Mutational analysis of an antibody Fv modelled against a LAGLIDADG domain-containing protein

The target was a homing endonuclease LAGLIDADG domain-containing protein from unclassified Caudoviricetes, possibly a single domain of it: MERVIKTVSFFLKCQGAKDFSINQRNNILYVSCSDKKDAIRELYDFIRFDYNPYHKNVLIPTLKNDFLLSIEVKQ

The starting antibody Fv, numbered sequentially along each chain, was: VH: EVQLQQSGPELVKPGASVKISCKASGYTFTLSKINWVKQSPEKSLEWIGEMLPMIDGVTYNQNFKAKATLTVDQSSSTAYMQLKSLTSEDSAVYYCARISIGYSSSRRFAMDVWGTGTTVTVSS VL: DIQMTQSPASLSASVGATVTITCRTSENINGYLAWYQQRQGKSPQLLVYAASNLEDGVPSRFSGSGSGTQYSLKINSLQSEDVARYYCQHADSITVTFGGGTQLEIK

Modelled complex:
């Protein structure tokens, strides 16, 4: 879980996001960002196309809206 | 301004190794994947592999797993490819190429910036 | 593995002509196809991404089209500077595949 949080935080910072939150509930991360319009969509695509191929699809992202993503971490 | 500058030509003997560099400038290096492509003298293109610097992730074409090793130095924004056990069949022009993972998902599978190319000549 | 068949292998046409280069795939690739131009002695340059999106700075006489298993690059009003080798390319999350290339000449 800690590595996923670090990767998500790093990705959002690289996108130029300055005001985002990462909240964990059980094995699900809730990632919100409103100060950079496309950041959540780009994070969703990054997980699906760039992260999961290297990590055997450990993460299950669900795009809730333009500003909120949930990421379930498979055990 | 976005550039991928590759190291110069290599003339080497069979059995040797070479290490080709690809220095990125003008963009955020970790928001990309660096691909390596071989262009034969017959002008065919073969994908060698891909490096994702953000997670130190590497994927190889199976035909190149025993030939190539892809690495990066994030602090210098430089990708490397080492080719080992060179034969005349490895004589080619080698390119690095960027796939951006930043601001447009429609570009996610296209190589929008190509390196300057590195000619490797293996002489007997 | 996805097989990509690019045709023709070579093409000769007059300045002002319209030419079409075709790329066929063994499976549906859902529009994830790019086109590149390589002039002699130069690195490849992206022309078209995602089947039909023209890269910035590419002349509007170039266009991409297609879906499913068939894709085309069209060059309207062919110019002498369009002499080059052209490649199609597909990639997914795991592999990258190039077409065999098309050499374009002015006759």
């Amino acid at each position: 879980m800690e590595r996923v949080i670090k990767t998500v935080s790093f990705f959002l910072k690289c996108q130029g996001a300055k005001d985002f939150s990462i909240n964990q509930r059980n094995n699900i991360l809730y990632v919100s960002c409103s100060d950079k319009k496309d950041a959540i969509r780009e994070l969703y695509d990054f997980i699906r196309f760039d992260y999961n191929p290297y990590h055997k699809n450990v993460l299950i992202p669900t795009l809730k809206n333009d500003f909120l993503l949930s990421i379930e971490v498979k055990q | 301004e976005v550039q991928l500058q590759q190291s110069g030509p290599e003339l080497v003997k069979p059995g040797a190794s070479v290490k080709i560099s690809c220095k990125a400038s003008g963009y955020t290096f970790t928001l990309s994947k660096i691909n390596w492509v071989k262009q034969s003298p017959e002008k065919s293109l073969e994908w060698i592999g891909e490096m994702l610097p953000m997670i130190d992730g590497v994927t190889y074409n199976q035909n190149f797993k025993a030939k190539a090793t892809l690495t990066v130095d994030q602090s210098s924004s430089t990708a490397y490819m080492q080719l080992k056990s060179l034969t005349s069949e490895d004589s080619a022009v080698y390119y690095c190429a960027r796939i951006s993972i930043g601001y447009s998902s429609s570009r996610r599978f296209a190589m929008d910036v190509w390196g300057t190319g590195t000619t490797v000549t293996v002489s007997s | 593995d996805i097989q990509m068949t690019q045709s023709p292998a070579s093409l000769s046409a007059s300045v002002g002509a319209t030419v079409t280069i075709t790329c066929r795939t063994s499976e549906n690739i859902n529009g994830y196809l790019a086109w590149y131009q390589q002039r002699q002695g130069k690195s490849p340059q992206l022309l078209v991404y995602a089947a039909s999106n023209l890269e910035d700075g590419v002349p509007s006489r170039f266009s991409g089209s297609g879906s499913g298993t068939q894709y085309s690059l069209k060059i309207n009003s062919l110019q002498s500077e369009d002499v080059a080798r052209y490649y199609c390319q597909h990639a997914d999350s795991i592999t990258v595949t190039f077409g065999g290339g098309t050499q374009l000449e002015i006759k």

All structures and binding outcomes described here were computational predictions, and none was measured experimentally.

The sequence containing heavy-chain R108→F was predicted to bind the target more loosely than the starting design, which served as the reference. The mutation exchanged a positive charge in CDR-H3 for an aromatic ring. Neither sequence could be placed reliably on the target, so no contact could account for the decline.

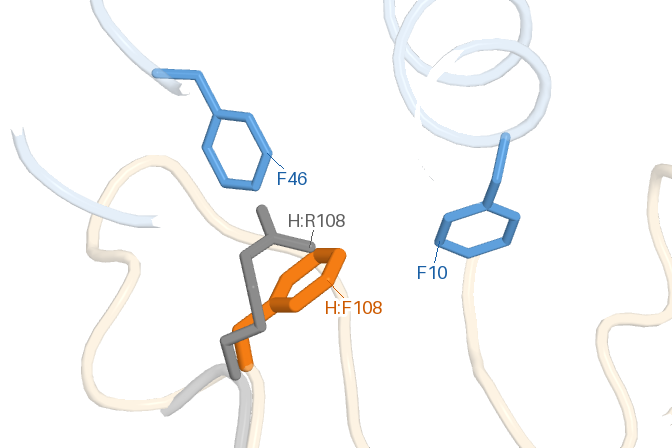
Heavy-chain R108→F with target F10 and F46, the old binder laid onto the new pose; old side chains are gray, new ones orange and target residues blue. These views use one predicted model apiece and draw its polar contacts as dashes; some don't hold up in repeat predictions, and the text doesn't count them.

Heavy-chain I55→L, in CDR-H2, was likely neutral for binding relative to the reference. The isoleucine had no dependable contacts, whereas the leucine was modelled against target F46, Y51 and Y54. Such aromatic surroundings suit an aliphatic side chain, but moving its branch point brought no overall gain, and the mutation was not kept.

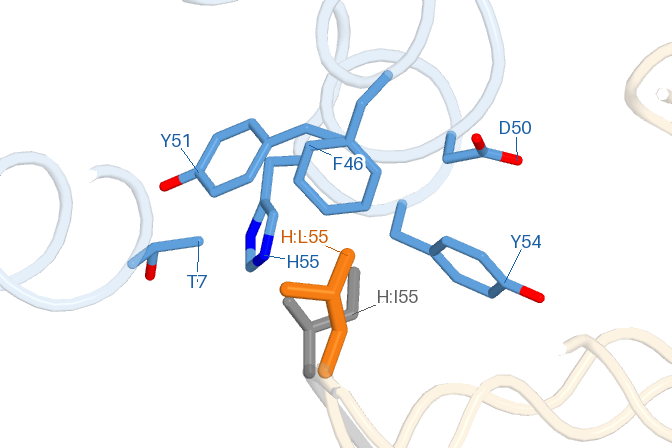
Heavy-chain I55→L with target F46, Y51 and Y54.

Judged against the reference, heavy-chain V58→Q/I101→M/R108→I/F109→L conferred diminished predicted binding. This mutant added an amide to CDR-H2 and rearranged the hydrophobic side chains of CDR-H3, again removing the arginine. Its position on the target remained uncertain, and no single mutation could be blamed.

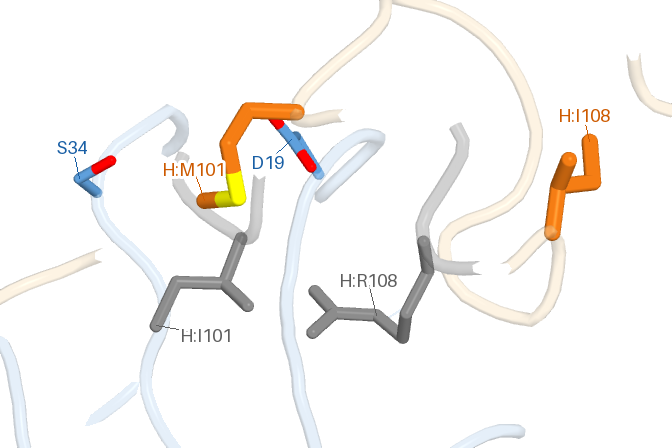
Heavy-chain R108→I and I101→M with target D19 and S34, the old binder laid onto the new pose.

With heavy-chain L31→F/L52→V/S104→D/S105→M, the modelled complex seemed more loosely bound. CDR-H1 gained a ring, CDR-H2 lost some bulk, and two CDR-H3 serines became an acid and a methionine. No trustworthy interface emerged to explain the result.

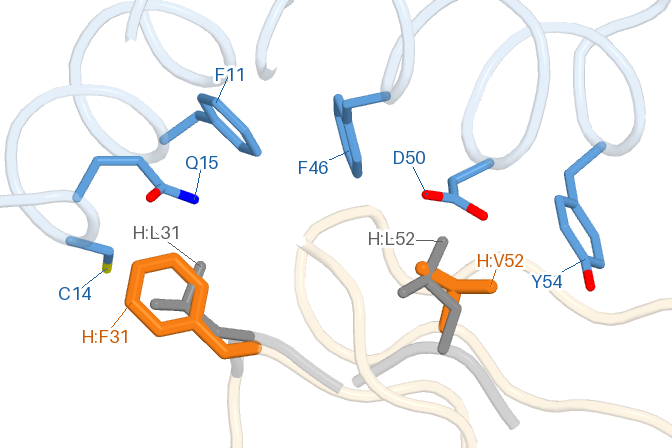
Heavy-chain L31→F and L52→V with target F11, C14, F46 and Y54.

For heavy-chain T30→Y/M54→N/I55→V/V58→H, predicted binding worsened. A large aromatic residue entered CDR-H1, while CDR-H2 became less hydrophobic. The binding mode stayed unresolved, leaving the separate effects of these changes unknown.

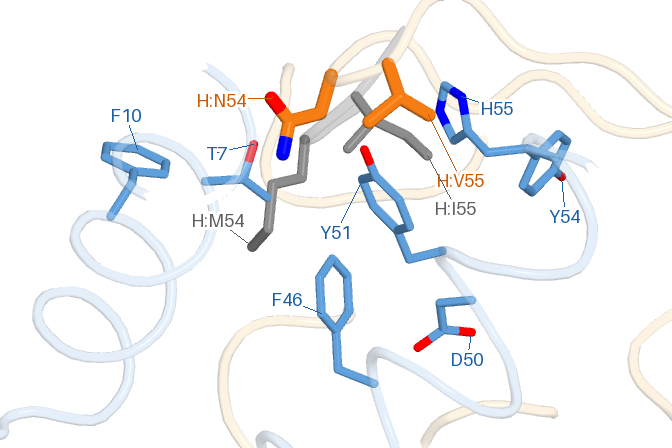
Heavy-chain I55→V and M54→N with target T7, F10, F46 and Y54.

The sequence containing heavy-chain L31→R/T59→Q/S104→D/R108→A was expected to bind more loosely than the reference. The mutations redistributed charge, making CDR-H1 more positive and CDR-H3 more negative, and lengthened a polar side chain in CDR-H2. Without a settled orientation, an electrostatic explanation could not be assessed.

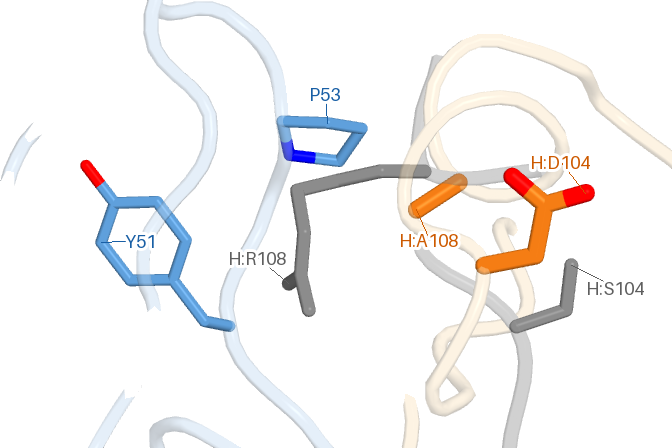
Heavy-chain R108→A and S104→D with target Y51 and P53, the old binder laid onto the new pose.

Heavy-chain K33→L was likely detrimental to binding relative to the reference. Leucine preserved hydrocarbon bulk at this CDR-H1 position but removed the charge. The charge may therefore have been useful, although neither model was reliable enough to identify a partner for it.

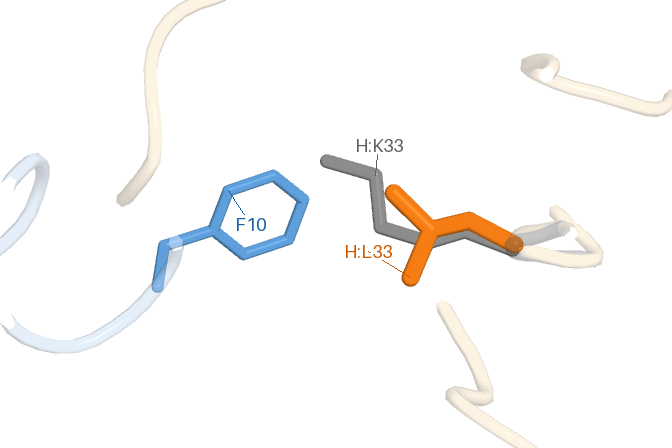
Heavy-chain K33→L with target F10, the old binder laid onto the new pose.

Compared with the reference, heavy-chain L52→F/G102→R/Y103→F/R108→A conferred weaker predicted binding. The mutant carried a new ring in CDR-H2, while CDR-H3 had its arginine relocated and lost a flexible glycine and a hydroxyl group. Its contacts were too uncertain to interpret, and the starting design remained the reference.

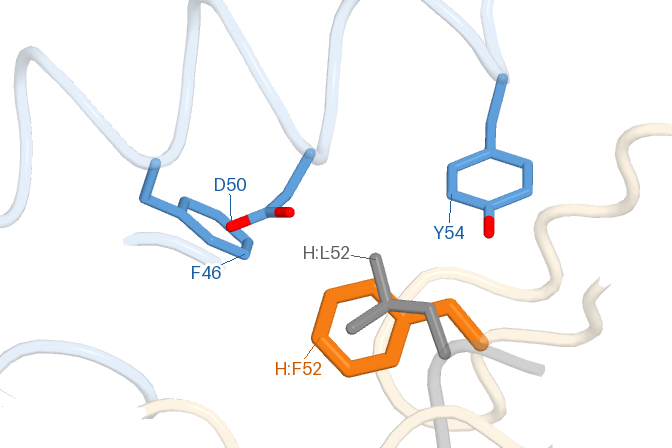
Heavy-chain L52→F with target F46, D50 and Y54.

With heavy-chain T30→A, the modelled complex seemed far more tightly bound. Where the threonine-bearing antibody had lacked a defined placement, the alanine in CDR-H1 now rested against F10 on a target helix. A methyl group can approach an aromatic ring closely without burying a hydroxyl, which may have helped the loop to seat. The gain seemed large for so small a contact, and probably reflected the settling of the wider interface. This mutant became the reference.

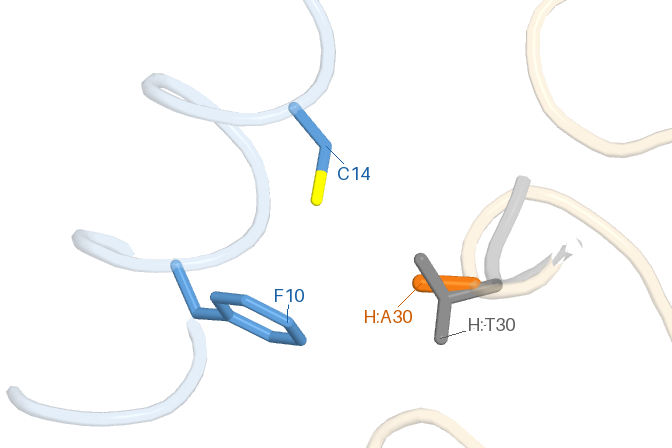
Heavy-chain T30→A with target F10 and C14.

For heavy-chain K33→R, predicted binding held roughly steady. The lysine had both lain against target D50 and formed a salt bridge with it; the arginine retained only the salt bridge. Heavy-chain M54 also exchanged its contact with target T7 for one with C14. Either basic residue could evidently pair with the aspartate, which offered a possible reason for the earlier decline with leucine. The reference was unchanged.

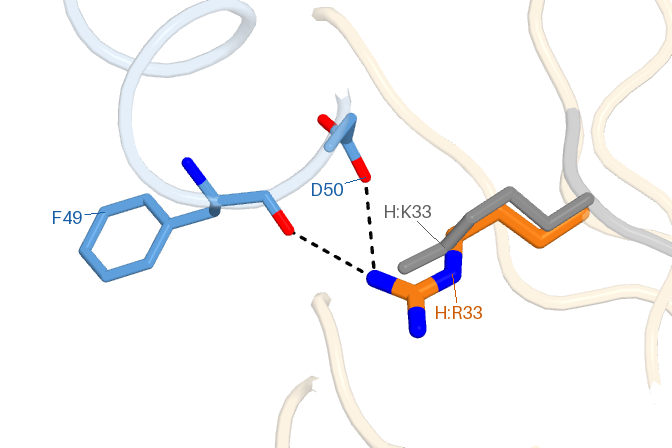
Heavy-chain K33→R with target F49 and D50.

The sequence containing heavy-chain G57→L was predicted to bind more loosely. The CDR-H2 glycine had only grazed target Y54, and the leucine made fuller contact with it. However, heavy-chain L52 and I55 both lost their hold on that tyrosine, and heavy-chain M54 left target T7. The added side chain appeared to displace its neighbours, or to alter a loop shape that depended on glycine, so one new contact came at the expense of established ones.

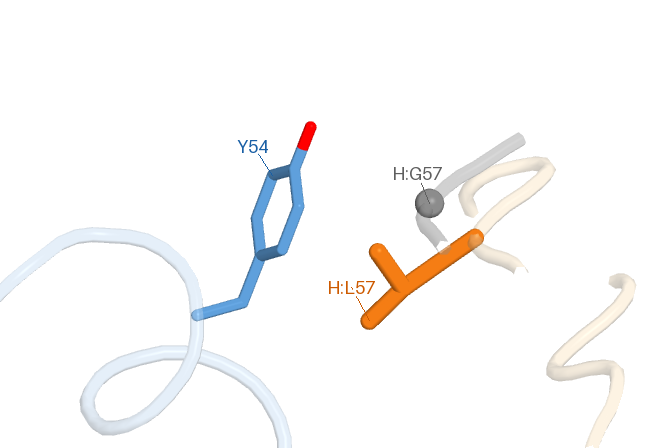
Heavy-chain G57→L with target Y54.

Heavy-chain T59→R was likely beneficial for binding relative to the reference. The short threonine in CDR-H2 had scarcely reached target Y54, whereas the arginine packed against it. Arginine's long stem and flat, charged tip are well suited to an aromatic ring, and here the neighbouring CDR-H2 contacts survived. This apparently outweighed the loss of a hydrogen bond from light-chain S93 to the backbone of target F49. The mutation was carried forward alongside heavy-chain T30→A.

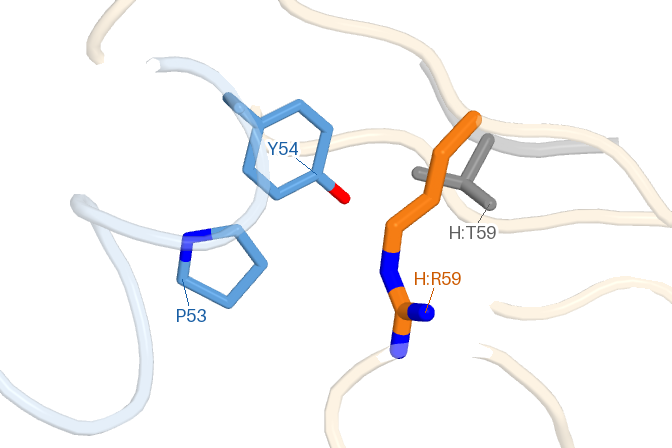
Heavy-chain T59→R with target P53 and Y54.

Judged against this new reference, heavy-chain K33→R/S100→N/S104→G/S105→E conferred improved predicted binding. Heavy-chain R33 preserved both the packing and the salt bridge that lysine had made with target D50. In CDR-H3, position 100 had no persistent contact before or after, and G104 brushed target D45, which the serine had not reliably done. Heavy-chain S105 had only skimmed target D45 and F49, but the longer glutamate lay against F49, presumably through its methylene groups. That contact was a plausible contributor, since the arginine alone had been neutral in an earlier background, but no CDR-H3 mutation was isolated. All four were retained in the reference.

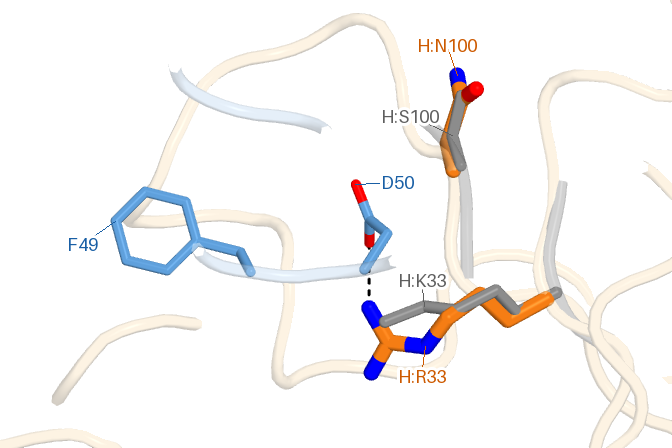
Heavy-chain K33→R and S100→N with target F49 and D50.

With heavy-chain E50→D/L52→F/M54→F/I101→Y, the modelled complex seemed far more loosely bound. In the reference, heavy-chain E50 donated or accepted a hydrogen bond at target Y54, and L52 lay against the same residue. Heavy-chain M54 nestled among target T7, F10, F11 and F46, while I101 in CDR-H3 met target F46 and D50. The mutant no longer adopted a credible pose. The shorter acid may have fallen out of reach, or the rigid rings may have crowded spaces that aliphatic side chains had filled, but these possibilities could not be separated.

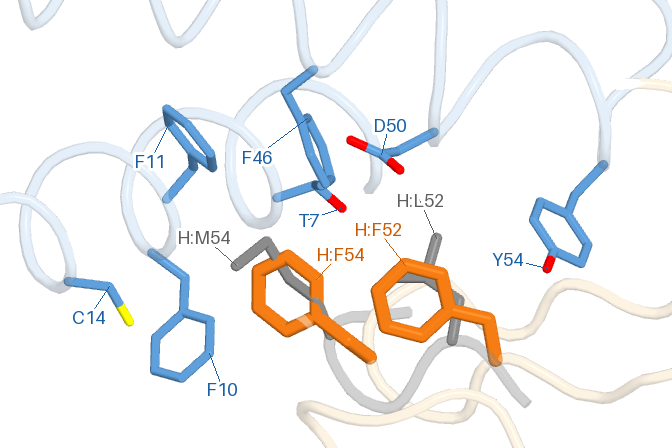
Heavy-chain M54→F and L52→F with target T7, F10, F11, F46 and Y54.

For heavy-chain L52→F/M54→Y/V58→L together with light-chain S93→M, predicted binding worsened greatly. Besides replacing the same leucine and methionine with rings, this mutant enlarged heavy-chain V58, which had lightly touched target Y54, and the CDR-L3 serine, which had rested on target P53. Again the antibody could not be positioned with any assurance. The repeated result was consistent with crowding at heavy-chain positions 52 and 54, although other mutations accompanied them both times.

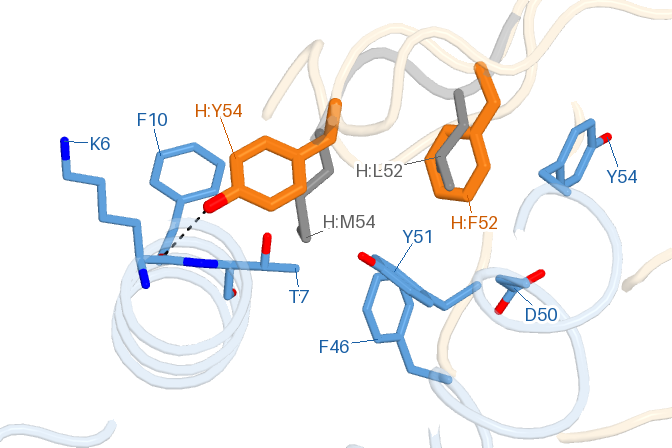
Heavy-chain M54→Y and L52→F with target T7, F10, F46 and Y54.

The sequence containing heavy-chain L52→V was predicted to bind more loosely than the reference. Valine still touched target Y54, and heavy-chain R59 even gained a hydrogen bond to that residue. However, heavy-chain M54 and I55 both parted from target T7, with the methionine picking up C14. The shorter, β-branched side chain seemed to have shifted CDR-H2, suggesting that leucine helped to position its neighbours as well as touching the target.

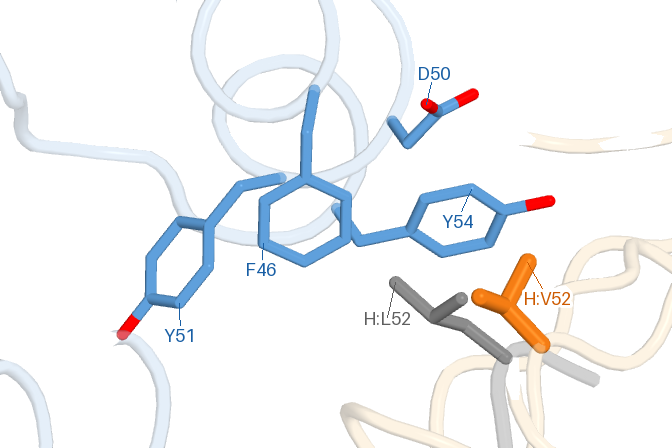
Heavy-chain L52→V with target F46, Y51 and Y54.

Heavy-chain L52→G was likely to be strongly detrimental to binding relative to the reference. Removing the side chain abolished this position's contact with target Y54. Heavy-chain R33 now packed on that tyrosine instead of target D50, perhaps moving into the vacated space. Heavy-chain M54 and I55 again lost target T7, and the methionine gained C14. The progression from leucine through valine to glycine implied that this position needed enough nonpolar volume to support the surrounding interface.

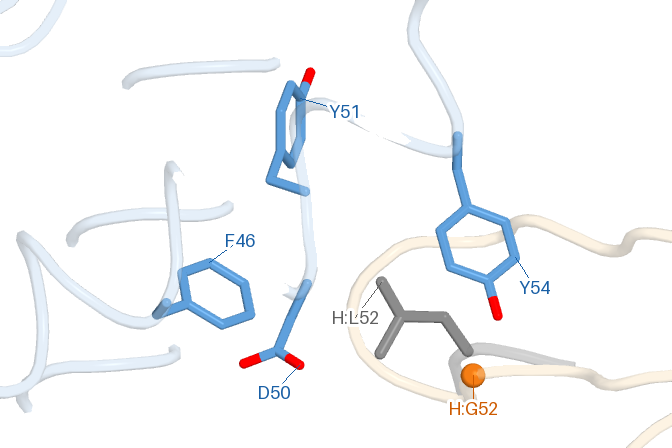
Heavy-chain L52→G with target F46, D50 and Y54.

Measured against the reference in the model, heavy-chain E50→V/L52→Y/I101→F/E105→N conferred greatly diminished predicted binding. The new aromatic residues kept their predecessors' partners, target Y54 for position 52 and target F46 and D50 for position 101. Valine, however, could not reproduce the hydrogen bond to target Y54, and the shorter asparagine lost target F49. Elsewhere in the heavy chain, R33 traded its packing on target D50 for a hydrogen bond to the F49 backbone, M54 and I55 left target T7, and M54 and L31 reached target C14 and Q15, respectively. These gains apparently did not compensate for the losses, though no individual mutation could be held responsible.

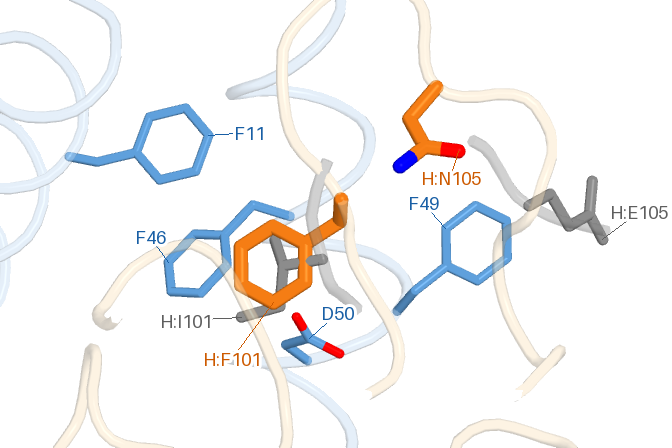
Heavy-chain I101→F and E105→N with target F46, F49 and D50.

The best design overall carried heavy-chain T30→A/K33→R/T59→R/S100→N/S104→G/S105→E and an unaltered light chain. It was predicted to bind far better than the starting design, through a confidently modelled interface, and its sequence was: VH: EVQLQQSGPELVKPGASVKISCKASGYTFALSRINWVKQSPEKSLEWIGEMLPMIDGVRYNQNFKAKATLTVDQSSSTAYMQLKSLTSEDSAVYYCARINIGYGESRRFAMDVWGTGTTVTVSS VL: DIQMTQSPASLSASVGATVTITCRTSENINGYLAWYQQRQGKSPQLLVYAASNLEDGVPSRFSGSGSGTQYSLKINSLQSEDVARYYCQHADSITVTFGGGTQLEIK

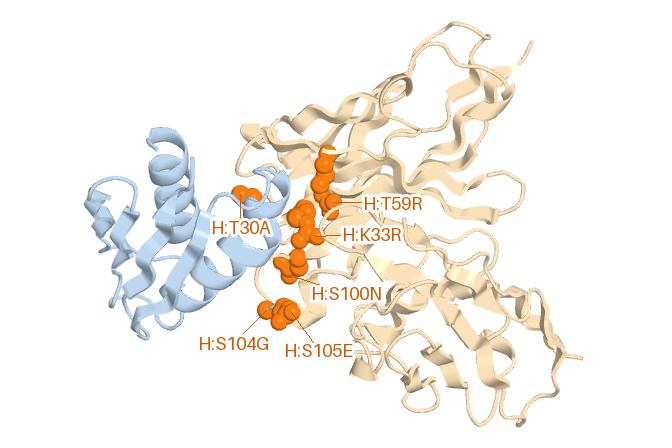
The final complex, with the target in pale blue, the binder in pale orange and side chains that differ from the start as orange spheres.

Taken together, the predictions favored a binder that covered the target's aromatic, helical surface with well-fitted, largely aliphatic side chains. On the heavy chain, these were a small A30 against target F10, L31 against F11 and C14, a flexible M54 among T7, F10, F11 and F46, and I101 against F46 and D50. Target Y54 was a focal point, receiving packing from heavy-chain L52, I55 and the long R59, as well as a hydrogen bond from heavy-chain E50. Heavy-chain I55 also covered target T7 and Y51, and light-chain S93 met target P53.

Target D50 called for positive charge, supplied by lysine or arginine at heavy-chain position 33 and by heavy-chain R108, which formed its own salt bridge and also lay along target D45 and F49. A side chain long enough to reach target F49, such as heavy-chain E105, accompanied better predicted binding. The predictions disfavored removing either positive charge, shrinking heavy-chain L52 or replacing G57 with a bulky residue. Aromatic rings at heavy-chain positions 52, 54 and 101 also fared poorly, although they were examined only in combinations. Added contacts were generally favored only when the existing packing around target Y54 was preserved.